# Interface mutations in an antibody Fv against a DUF1801 protein

This site on a bacterial DUF1801 domain-containing protein poses a mixed chemical problem. A binder must cover aromatic and aliphatic side chains, many on helices, while accommodating neighbouring loops that carry lysines and exposed backbone groups. All structures and binding effects described here are computed, and none is measured.

Target: METFLVKLSEEEKDIINTMRKIILETDLKVKERVGDIMSSKNCFLYEEDGVFKYGLAKTKNHFTFHSMVMYANPPVHKFIVENSKSLKIQKGCINFNTSNEFPLELFKEFLTISAKTDFTPVINHYKTKK

Starting Fv: VH: EVQLVESGGGLVQPGGSLRLSCAASGFTSSSPFVHWVRQAPGKGLEWVASINLVAGYTYYADSVKGRFTISADTSKNTAYLQMNSLRAEDTAVYYCARPHILNGSDNFAYWGQGTLVTVSS VL: DIQMTQSPSSLSASVGDRVTITCRASQSIDDDLAWYQQKPGKAPKLLIYSADDLASGVPSRFSGSRSGTDFTLTISSLQPEDFATYYCQQNEVFSPLTFGQGTKVEIK

In silico complex, binder last:
């Protein structure tokens, strides 16, 4: 499947592929797939039990890491806000680029905390039919 | 497809109470947040309250804090806005709104049709 | 609280015109700005999110841009269905979320 990687520089590919590896090695419950995130095409999506958990996307001007864990759990959001110097952090998204990279040690720590956070309430919310 | 339906609006005297409901269907494409936004006749949009359906955190505009309570019954996919101590300036169409699940911010992809609340003596 | 000041409050334009609406934030909100279109008797419709990203199904004649705390919605060639009221909205913080006062676009 074609992804946004094909349009990236070698430096950018290395950054994104390293982050993909960290996600899969740190959170053993997710499965990676390719899909769209809003208007962003051919992104990497990470699902636990078929429910969206993380995403990596390319926008026009930067890359975005999406986290349902951060979005649904304010303490996880607080952790990353307090431990970041310069990242642009929205409620469920973290924006970065080659000039303002997501520090990989911080990313690994963030994924470790995210993987330890009970995702069952989110799964139940989306799998409960109405 | 996400569908949001508000209900519970009506005519009430100042000091009275109403409870609005926002029933959701097809919500698998919407975020865990539900927001209430109101619009007074002939006026602009005003955010009122928000709830995180997973963690239960709530947020209120200063104009309604202490008088309005947002809540939810997740088994019914329904959010509520309990409005107490109503004032004439609370007269508005009340919308529920939800972001897209993949958005990660509060830009509202989904809106209900609105329910009118009129506070008049 | 973050105030959003829209200008103009209203404008008159003809089909085919380029229309520009401006929204200024009282402090930095980065790209945390959305634009909505609202027609009489209807709920608002999301046009643009994150300052310059088109929502699904929105025609390419709509575009958004940012310069510092100034945000612009542009309609490159106004169509009959574009006569409506437009609102900006900031979502930088959890609370409060704030809207601009609106810009009514009317047929000349």
């Amino acid at each position: 499947m074609e992804t946004f990687l094909v349009k990236l520089s070698e430096e950018e590919k290395d950054i994104i592929n390293t982050m993909r590896k960290i996600i899969l090695e740190t959170d053993l419950k997710v499965k990676e797939r390719v899909g769209d995130i809003m208007s962003s095409k051919n992104c990497f999506l990470y699902e636990e039990d078929g429910v969206f958990k993380y995403g990596l996307a390319k926008t026009k001007n930067h890359f975005t890491f999406h986290s349902m864990v951060m979005y649904a759990n304010p303490p996880v959001h607080k952790f990353i806000v307090e431990n970041s110097k310069s990242l642009k952090i929205q409620k469920g998204c973290i924006n970065f680029n080659t000039s303002n990279e997501f520090p990989l040690e911080l990313f690994k720590e963030f994924l470790t905390i995210s993987a330890k956070t009970d995702f069952t309430p989110v799964i139940n919310h989306y799998k409960t039919k109405k | 497809e996400v569908q949001l339906v508000e209900s519970g609006g009506g005519l009430v005297q100042p000091g009275g109470s109403l409870r609005l409901s926002c029933a959701a269907s097809g919500f698998t494409s919407s975020s865990p947040f539900v927001h209430w936004v109101r619009q007074a006749p002939g006026k602009g949009l005003e955010w009122v309250a928000s709830i995180n359906l997973v963690a239960g955190y709530t947020y209120y505009a200063d104009s309604v804090k202490g008088r309005f309570t947002i809540s939810a019954d997740t088994s019914k996919n329904t959010a509520y806005l309990q409005m107490n101590s109503l004032r004439a300036e609370d007269t508005a169409v009340y919308y529920c709104a939800r972001p897209h699940i993949l958005n990660g911010s509060d830009n509202f992809a989904y809106w209900g049709q609105g329910t009118l609340v009129t506070v008049s003596s | 609280d973050i105030q959003m000041t829209q200008s103009p409050s209203s404008l008159s334009a003809s089909v085919g015109d380029r229309v520009t609406i401006t929204c200024r934030a009282s402090q930095s909100i980065d790209d945390d700005l959305a634009w909505y279109q609202q027609k009489p008797g209807k709920a608002p419709k999301l046009l643009i999110y994150s300052a310059d990203d088109l929502a699904s199904g929105v025609p390419s004649r709509f575009s958004g841009s940012r310069s510092g705390t100034d945000f612009t919605l542009t309609i490159s060639s106004l169509q009959p269905e574009d006569f409506a009221t437009y609102y900006c909205q900031q979502n930088e913080v959890f609370s409060p979320l704030t809207f601009g006062q609106g810009t009514k676009v009317e047929i000349k």

HC and LC mark the binder's heavy and light chains, each numbered sequentially; residues without a prefix belong to the target. Each mutant is built on and compared with the template, the best design so far.

## HC p.Ser105Pro

HC p.Ser105Pro is predicted to diminish binding sharply. The CDR-H3 serine only grazes Tyr71 and Gln90, whereas proline rests against Gln90. These contacts do not explain the loss, though proline may restrict the loop's backbone unfavourably.

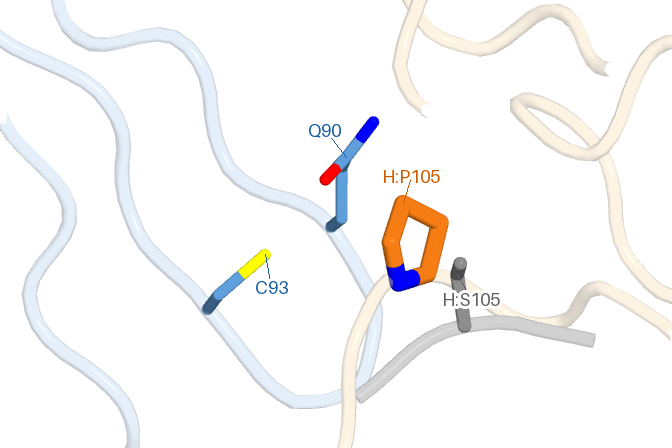
HC p.Ser105Pro beside Gln90 and Cys93, with the old side chain gray, the new one orange and target residues blue. Here and below, any dashes link polar atoms that lie close in one sampled model; the text counts only contacts that most of the models share.

## HC p.His100Met + HC p.Leu102Val

This CDR-H3 pair leaves predicted affinity essentially unchanged. HC Met100 lies against Met38, as histidine did. HC Val102 still covers Ile37 and Phe52 but lacks the backbone hydrogen bond to His66, while HC Phe33 gains Lys91. Preserved nonpolar packing may account for the tolerance. The template is retained.

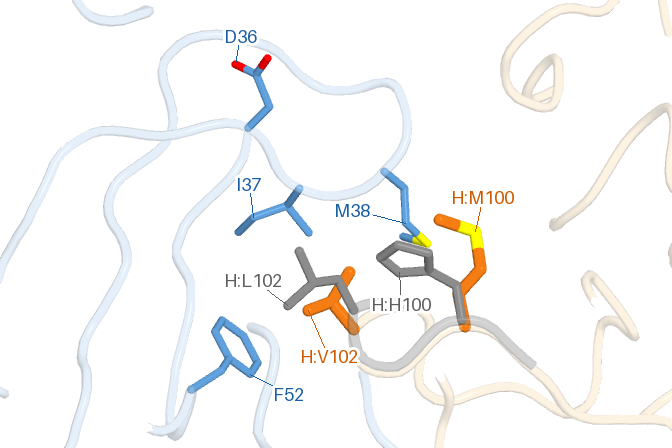
HC p.His100Met + HC p.Leu102Val near Ile37, Met38 and Phe52.

## HC p.Ser30Trp + LC p.Asp32His

The double mutant comes out far behind in the prediction. In CDR-H1, HC Trp30 keeps the backbone hydrogen bond to Tyr126. In CDR-L1, LC His32 still touches Gln90 but loses aspartate's hydrogen bond to it and salt bridge with Lys88. Removing that acid is a plausible cost, although the tryptophan may contribute.

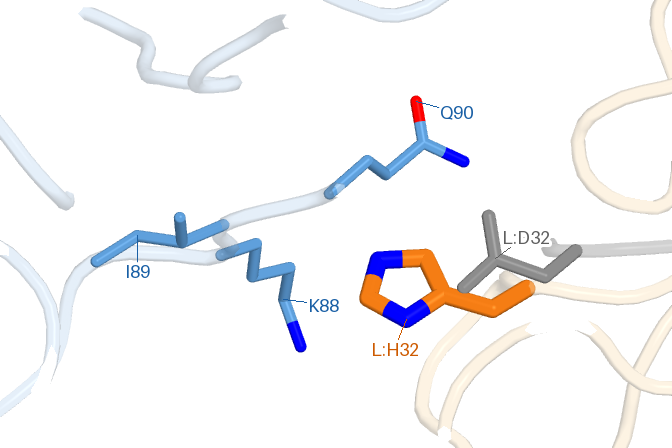
LC p.Asp32His with Lys88, Ile89 and Gln90.

## HC p.Pro32Lys

A large reduction in affinity is expected from HC p.Pro32Lys. The CDR-H1 proline sits against Met68 and Tyr71, and the mutant cannot be placed reliably on the target. A charged amine probably suits this hydrophobic patch poorly.

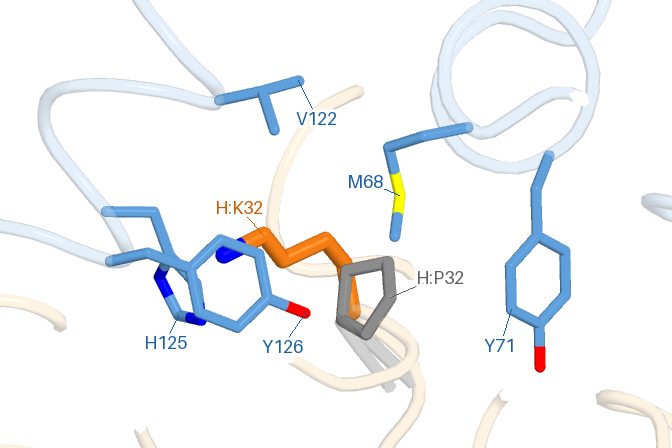
HC p.Pro32Lys overlaid on the template's pose, near Met68, Tyr71 and Tyr126.

## HC p.Asn52Met + LC p.Asp52His

Together these mutations are predicted to diminish binding greatly. HC Asn52 in CDR-H2 hydrogen-bonds to the Ala72 backbone, while LC Asp52 in CDR-L2 only brushes Lys60 and Asn61. The mutant's placement is uncertain. Methionine cannot reproduce the asparagine's bond, but neither mutation is isolated.

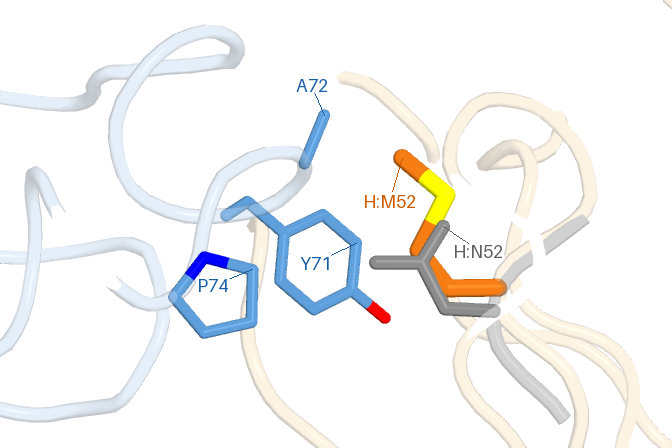
HC p.Asn52Met with Tyr71, Ala72 and Pro74.

## HC p.Leu102Pro + LC p.Ser50Met

This combination is expected to reduce affinity. HC Pro102 keeps Phe52 but gives up Ile37 and the backbone bond to His66. Valine also lacked that bond, so lost packing or loop strain seems a likelier cause. LC Met50 in CDR-L2 firms up a marginal contact with Gln90, and framework HC Asn77 bonds to Lys129, without compensating.

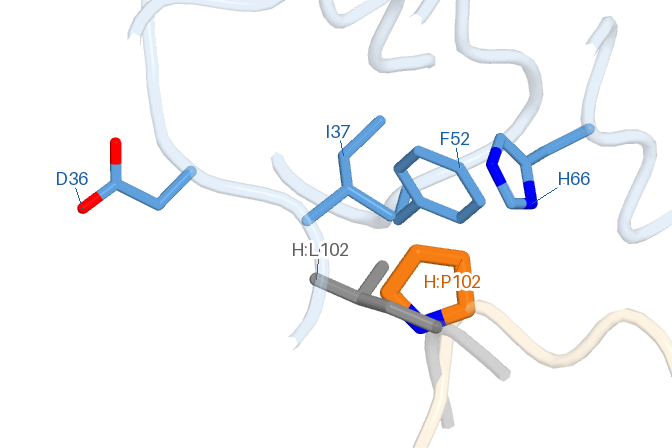
HC p.Leu102Pro among Ile37, Phe52 and His66.

## HC p.Ser31Ile + HC p.Leu53Phe

The mutant falls behind the template in the prediction. HC Ser31 in CDR-H1 nestles against Tyr71 and hydrogen-bonds to it; isoleucine does neither and merely skims His125. HC Phe53 in CDR-H2 keeps leucine's His125 contact. HC Pro32 gains Ala72, but HC Val54 leaves His125 and HC Ile101 leaves Tyr126, suggesting that the added bulk shifts the loops.

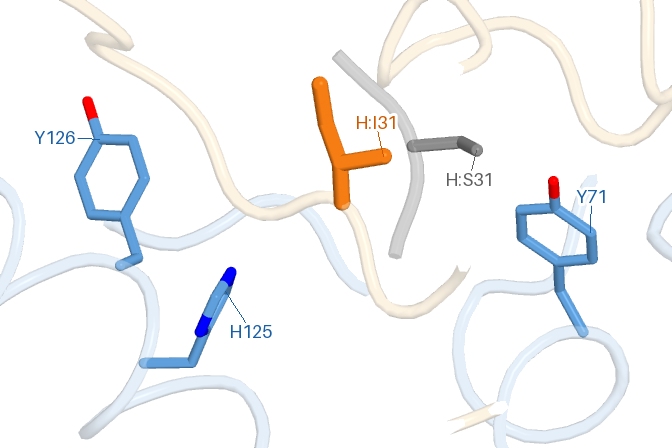
HC p.Ser31Ile near Tyr71, His125 and Tyr126.

## HC p.Ser31Tyr + LC p.Asp52Ser

Predicted binding diminishes steeply with this pair, and no dependable pose emerges. Tyrosine may be too large to take over the serine's bond to Tyr71. Removing the LC acid near Lys60 could also matter.

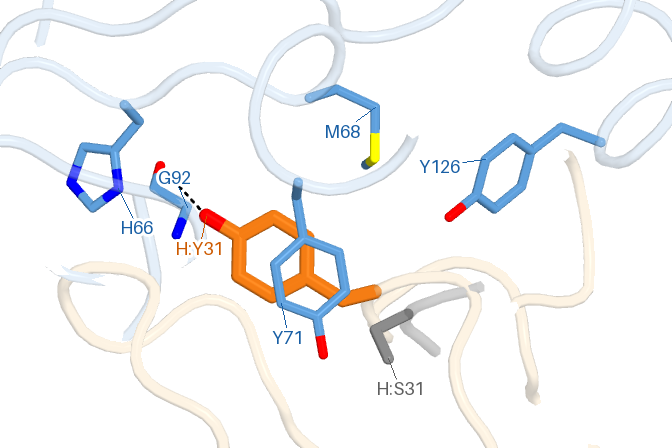
HC p.Ser31Tyr with Met68, Tyr71 and Tyr126.

## HC p.Ser31Leu + HC p.Leu102Trp

These mutations are expected to reduce affinity. HC Leu31 contacts Met68 and Tyr71 without serine's hydrogen bond. HC Trp102 adds Met38 to Ile37 and Phe52 but loses the backbone bond to His66. HC Pro32 also reaches His125, and HC Asn77 bonds to Lys129. Broader contact apparently fails to offset the lost bonds or added bulk.

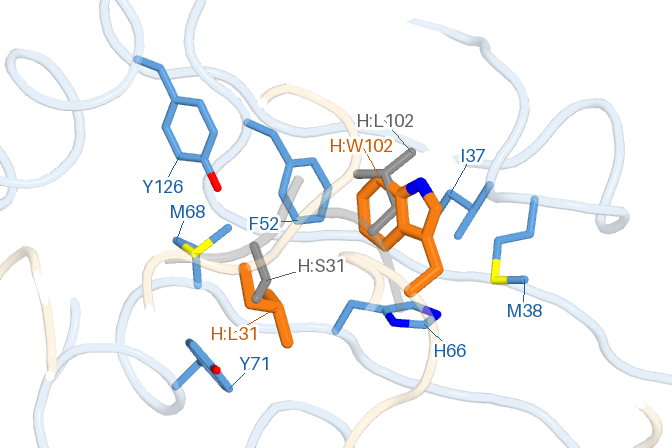
HC p.Ser31Leu + HC p.Leu102Trp with Ile37, Met38, Phe52, Met68 and Tyr71.

## HC p.Pro32Thr

HC p.Pro32Thr comes out far behind in the prediction, with no trustworthy pose. Threonine is close to proline in size, so its polar hydroxyl may be what disagrees with the Met68 and Tyr71 patch.

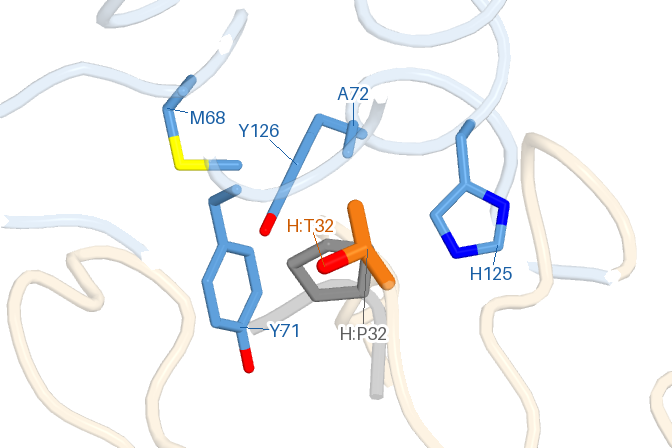
HC p.Pro32Thr near Met68, Tyr71 and Ala72.

## LC p.Phe94Lys

LC p.Phe94Lys is predicted to boost binding greatly and enters the template. The CDR-L3 phenylalanine lies against Lys91, whereas the new lysine makes no stable target contact. LC Val93 takes over Lys91, HC Ser105 gains a hydrogen bond to Gln90, and HC Asp106 loses its bond to Tyr71. The benefit seems indirect, perhaps from the loops resettling.

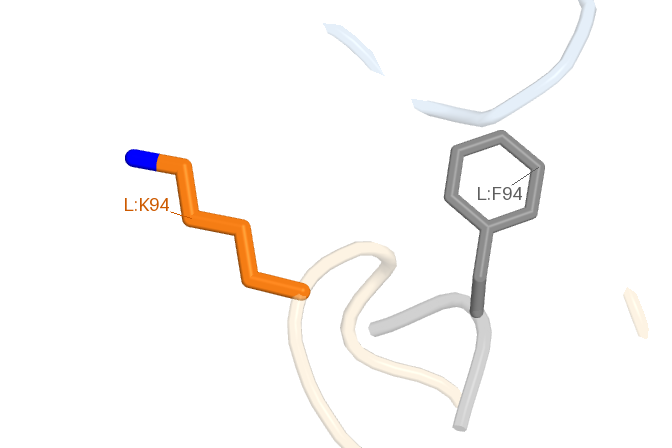
LC p.Phe94Lys, with the preceding binder overlaid on the mutant's pose and no target residue near enough to draw.

## HC p.Ser31Arg + HC p.Leu53Asn

Affinity is expected to be much reduced by this pair. HC Arg31 trades serine's Tyr71 interactions for contact with Tyr126, and HC Asn53 largely withdraws from His125. The hydrogen bonds from HC Ser30 to Tyr126 and HC Ser105 to Gln90 disappear, as does the LC Asp32 salt bridge with Lys88. The spread of losses suggests a disturbed fit overall.

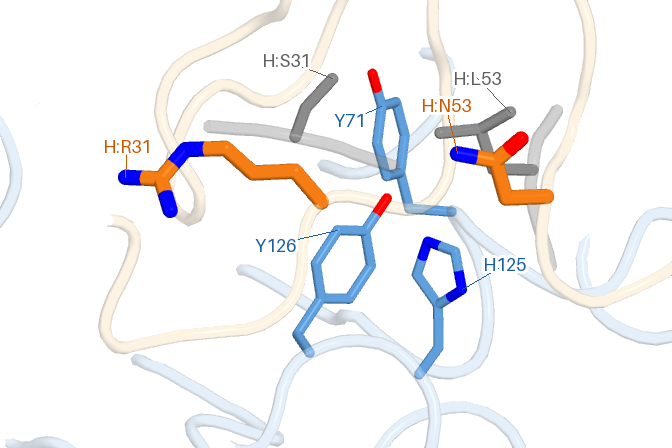
HC p.Ser31Arg + HC p.Leu53Asn with Tyr71, His125 and Tyr126.

## HC p.Tyr57Thr + HC p.Gly104Phe

The pair is expected to enhance affinity, and both mutations are carried forward. HC Phe104 in CDR-H3 keeps glycine's backbone-to-backbone bond with Gly92 and settles among Phe52, His66, Met68, Tyr71, Gly92 and Cys93. HC Thr57 in CDR-H2 nearly relinquishes Pro74, HC Val54 leaves Pro121 and His125, and HC Leu102 loses its His66 bond. Filling a largely hydrophobic pocket plausibly outweighs these losses.

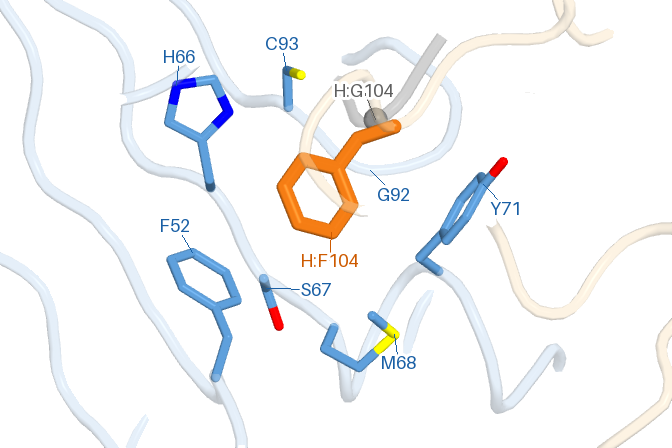
HC p.Gly104Phe among Phe52, His66, Met68, Tyr71, Gly92 and Cys93.

## HC p.Pro32Ile + LC p.Asn91Tyr

This mutant comes out ahead in the prediction and becomes the template. HC Ile32 extends proline's contacts with Met68 and Tyr71 to Ala72 and Tyr126. HC Phe27 gains Lys129, while HC Ser31 stops packing against Tyr71. Neither residue at LC position 91, in CDR-L3, engages the target steadily. Isoleucine's wider nonpolar coverage is an attractive explanation, though an indirect tyrosine effect remains possible.

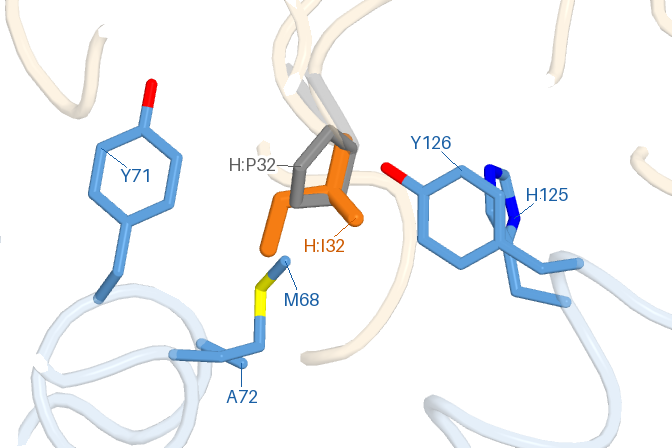
HC p.Pro32Ile with Met68, Tyr71, Ala72 and Tyr126.

## HC p.Phe33Gly + HC p.Leu53Val

These truncations are predicted to diminish binding. Glycine removes the CDR-H1 ring that lies against Tyr71 and Lys91, and the shorter valine scarcely reaches His125. Either loss of packing could be responsible.

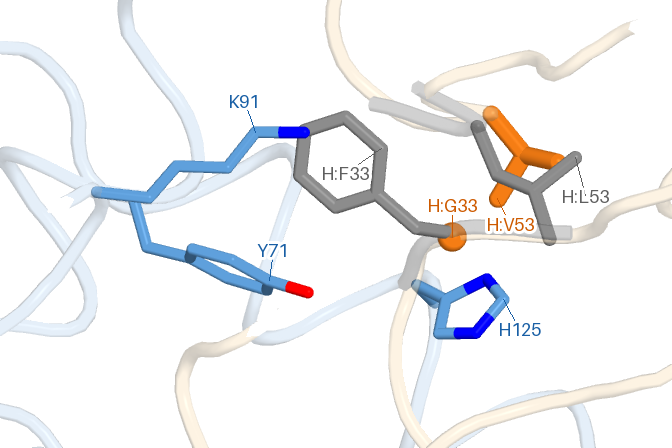
HC p.Phe33Gly + HC p.Leu53Val near Tyr71, Lys91 and His125.

## HC p.Asn52Val

HC p.Asn52Val is expected to reduce affinity. Valine touches Ala72 but cannot supply asparagine's hydrogen bond to its backbone, the probable cost. HC Phe27 leaves Lys129 and HC Leu53 leaves His125. A new HC Ile32 backbone bond to Tyr126 and an LC Val93 contact with Gln90 do not compensate.

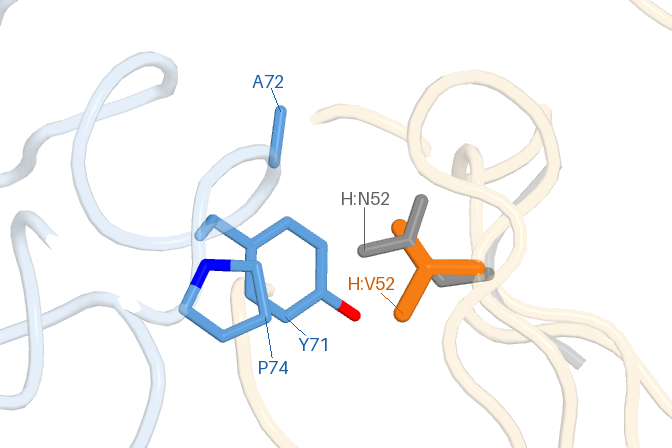
HC p.Asn52Val beside Tyr71, Ala72 and Pro74.

## HC p.Phe104Ser

HC p.Phe104Ser comes out behind in the prediction. Serine keeps the backbone bond with Gly92, adds hydrogen bonds to His66 and the Gly92 backbone, and touches Cys93, but abandons Phe52, Met68 and Tyr71. Elsewhere, LC Asp32 recovers a Lys88 salt bridge that had lapsed, LC Asp52 meets Lys60, and LC Val93 meets Gln90. This single mutation suggests that filling the pocket matters more than these gains.

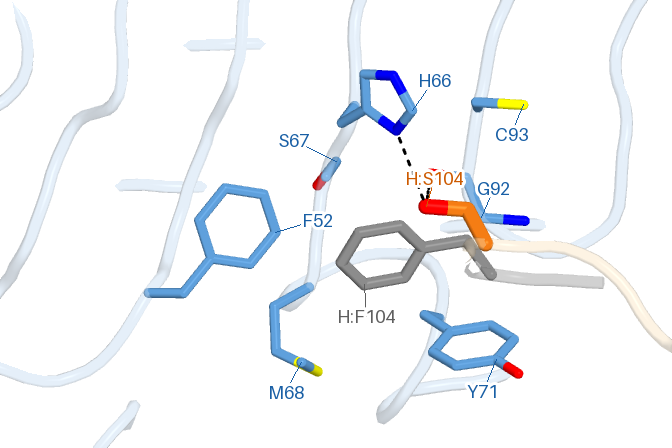
HC p.Phe104Ser among Phe52, His66, Met68, Tyr71 and Gly92.

## What the target asks of a binder

The best design carries HC p.Pro32Ile + HC p.Tyr57Thr + HC p.Gly104Phe + LC p.Asn91Tyr + LC p.Phe94Lys. It comes out far ahead of the starting Fv in the prediction, with a confidently modelled interface.

Final Fv: VH: EVQLVESGGGLVQPGGSLRLSCAASGFTSSSIFVHWVRQAPGKGLEWVASINLVAGTTYYADSVKGRFTISADTSKNTAYLQMNSLRAEDTAVYYCARPHILNFSDNFAYWGQGTLVTVSS VL: DIQMTQSPSSLSASVGDRVTITCRASQSIDDDLAWYQQKPGKAPKLLIYSADDLASGVPSRFSGSRSGTDFTLTISSLQPEDFATYYCQQYEVKSPLTFGQGTKVEIK

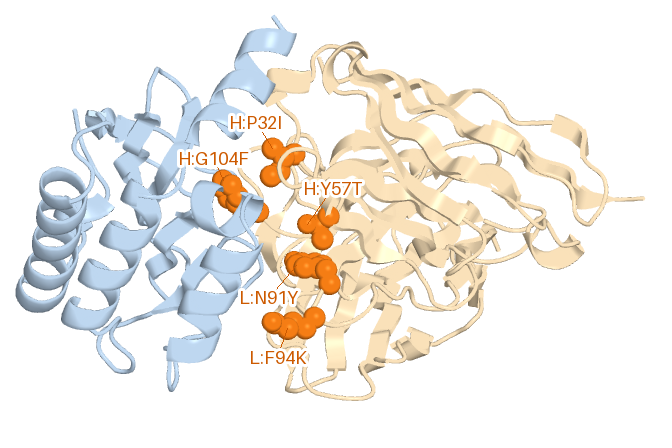
The final complex, with the target pale blue, the binder pale orange and side chains that differ from the start shown as orange spheres.

The predictions favor a hydrophobic core around Met68 and Tyr71, with a large aromatic at HC 104, an aliphatic side chain at HC 32 and the ring of HC Phe33 retained. On the flanks, a medium aliphatic residue at HC 102 covers Ile37 and Phe52, and HC Leu53 reaches His125. Lysine is preferred to phenylalanine at LC 94, apparently indirectly.

The favored polar contacts come from small side chains: HC Ser31 to Tyr71 and HC Asn52 to the Ala72 backbone. HC Asp106 pairs with Lys91 and LC Asp32 bonds to Gln90, although the latter's value, like that of HC 31, 33 and 53, is inferred only from double mutants.

The predictions disfavor lysine or threonine at HC 32, proline at HC 105, nonpolar replacements for HC Asn52 and serine at HC 104. Every mutant with a larger residue at HC 31 also falls behind, so a small hydroxyl remains the best-supported choice there.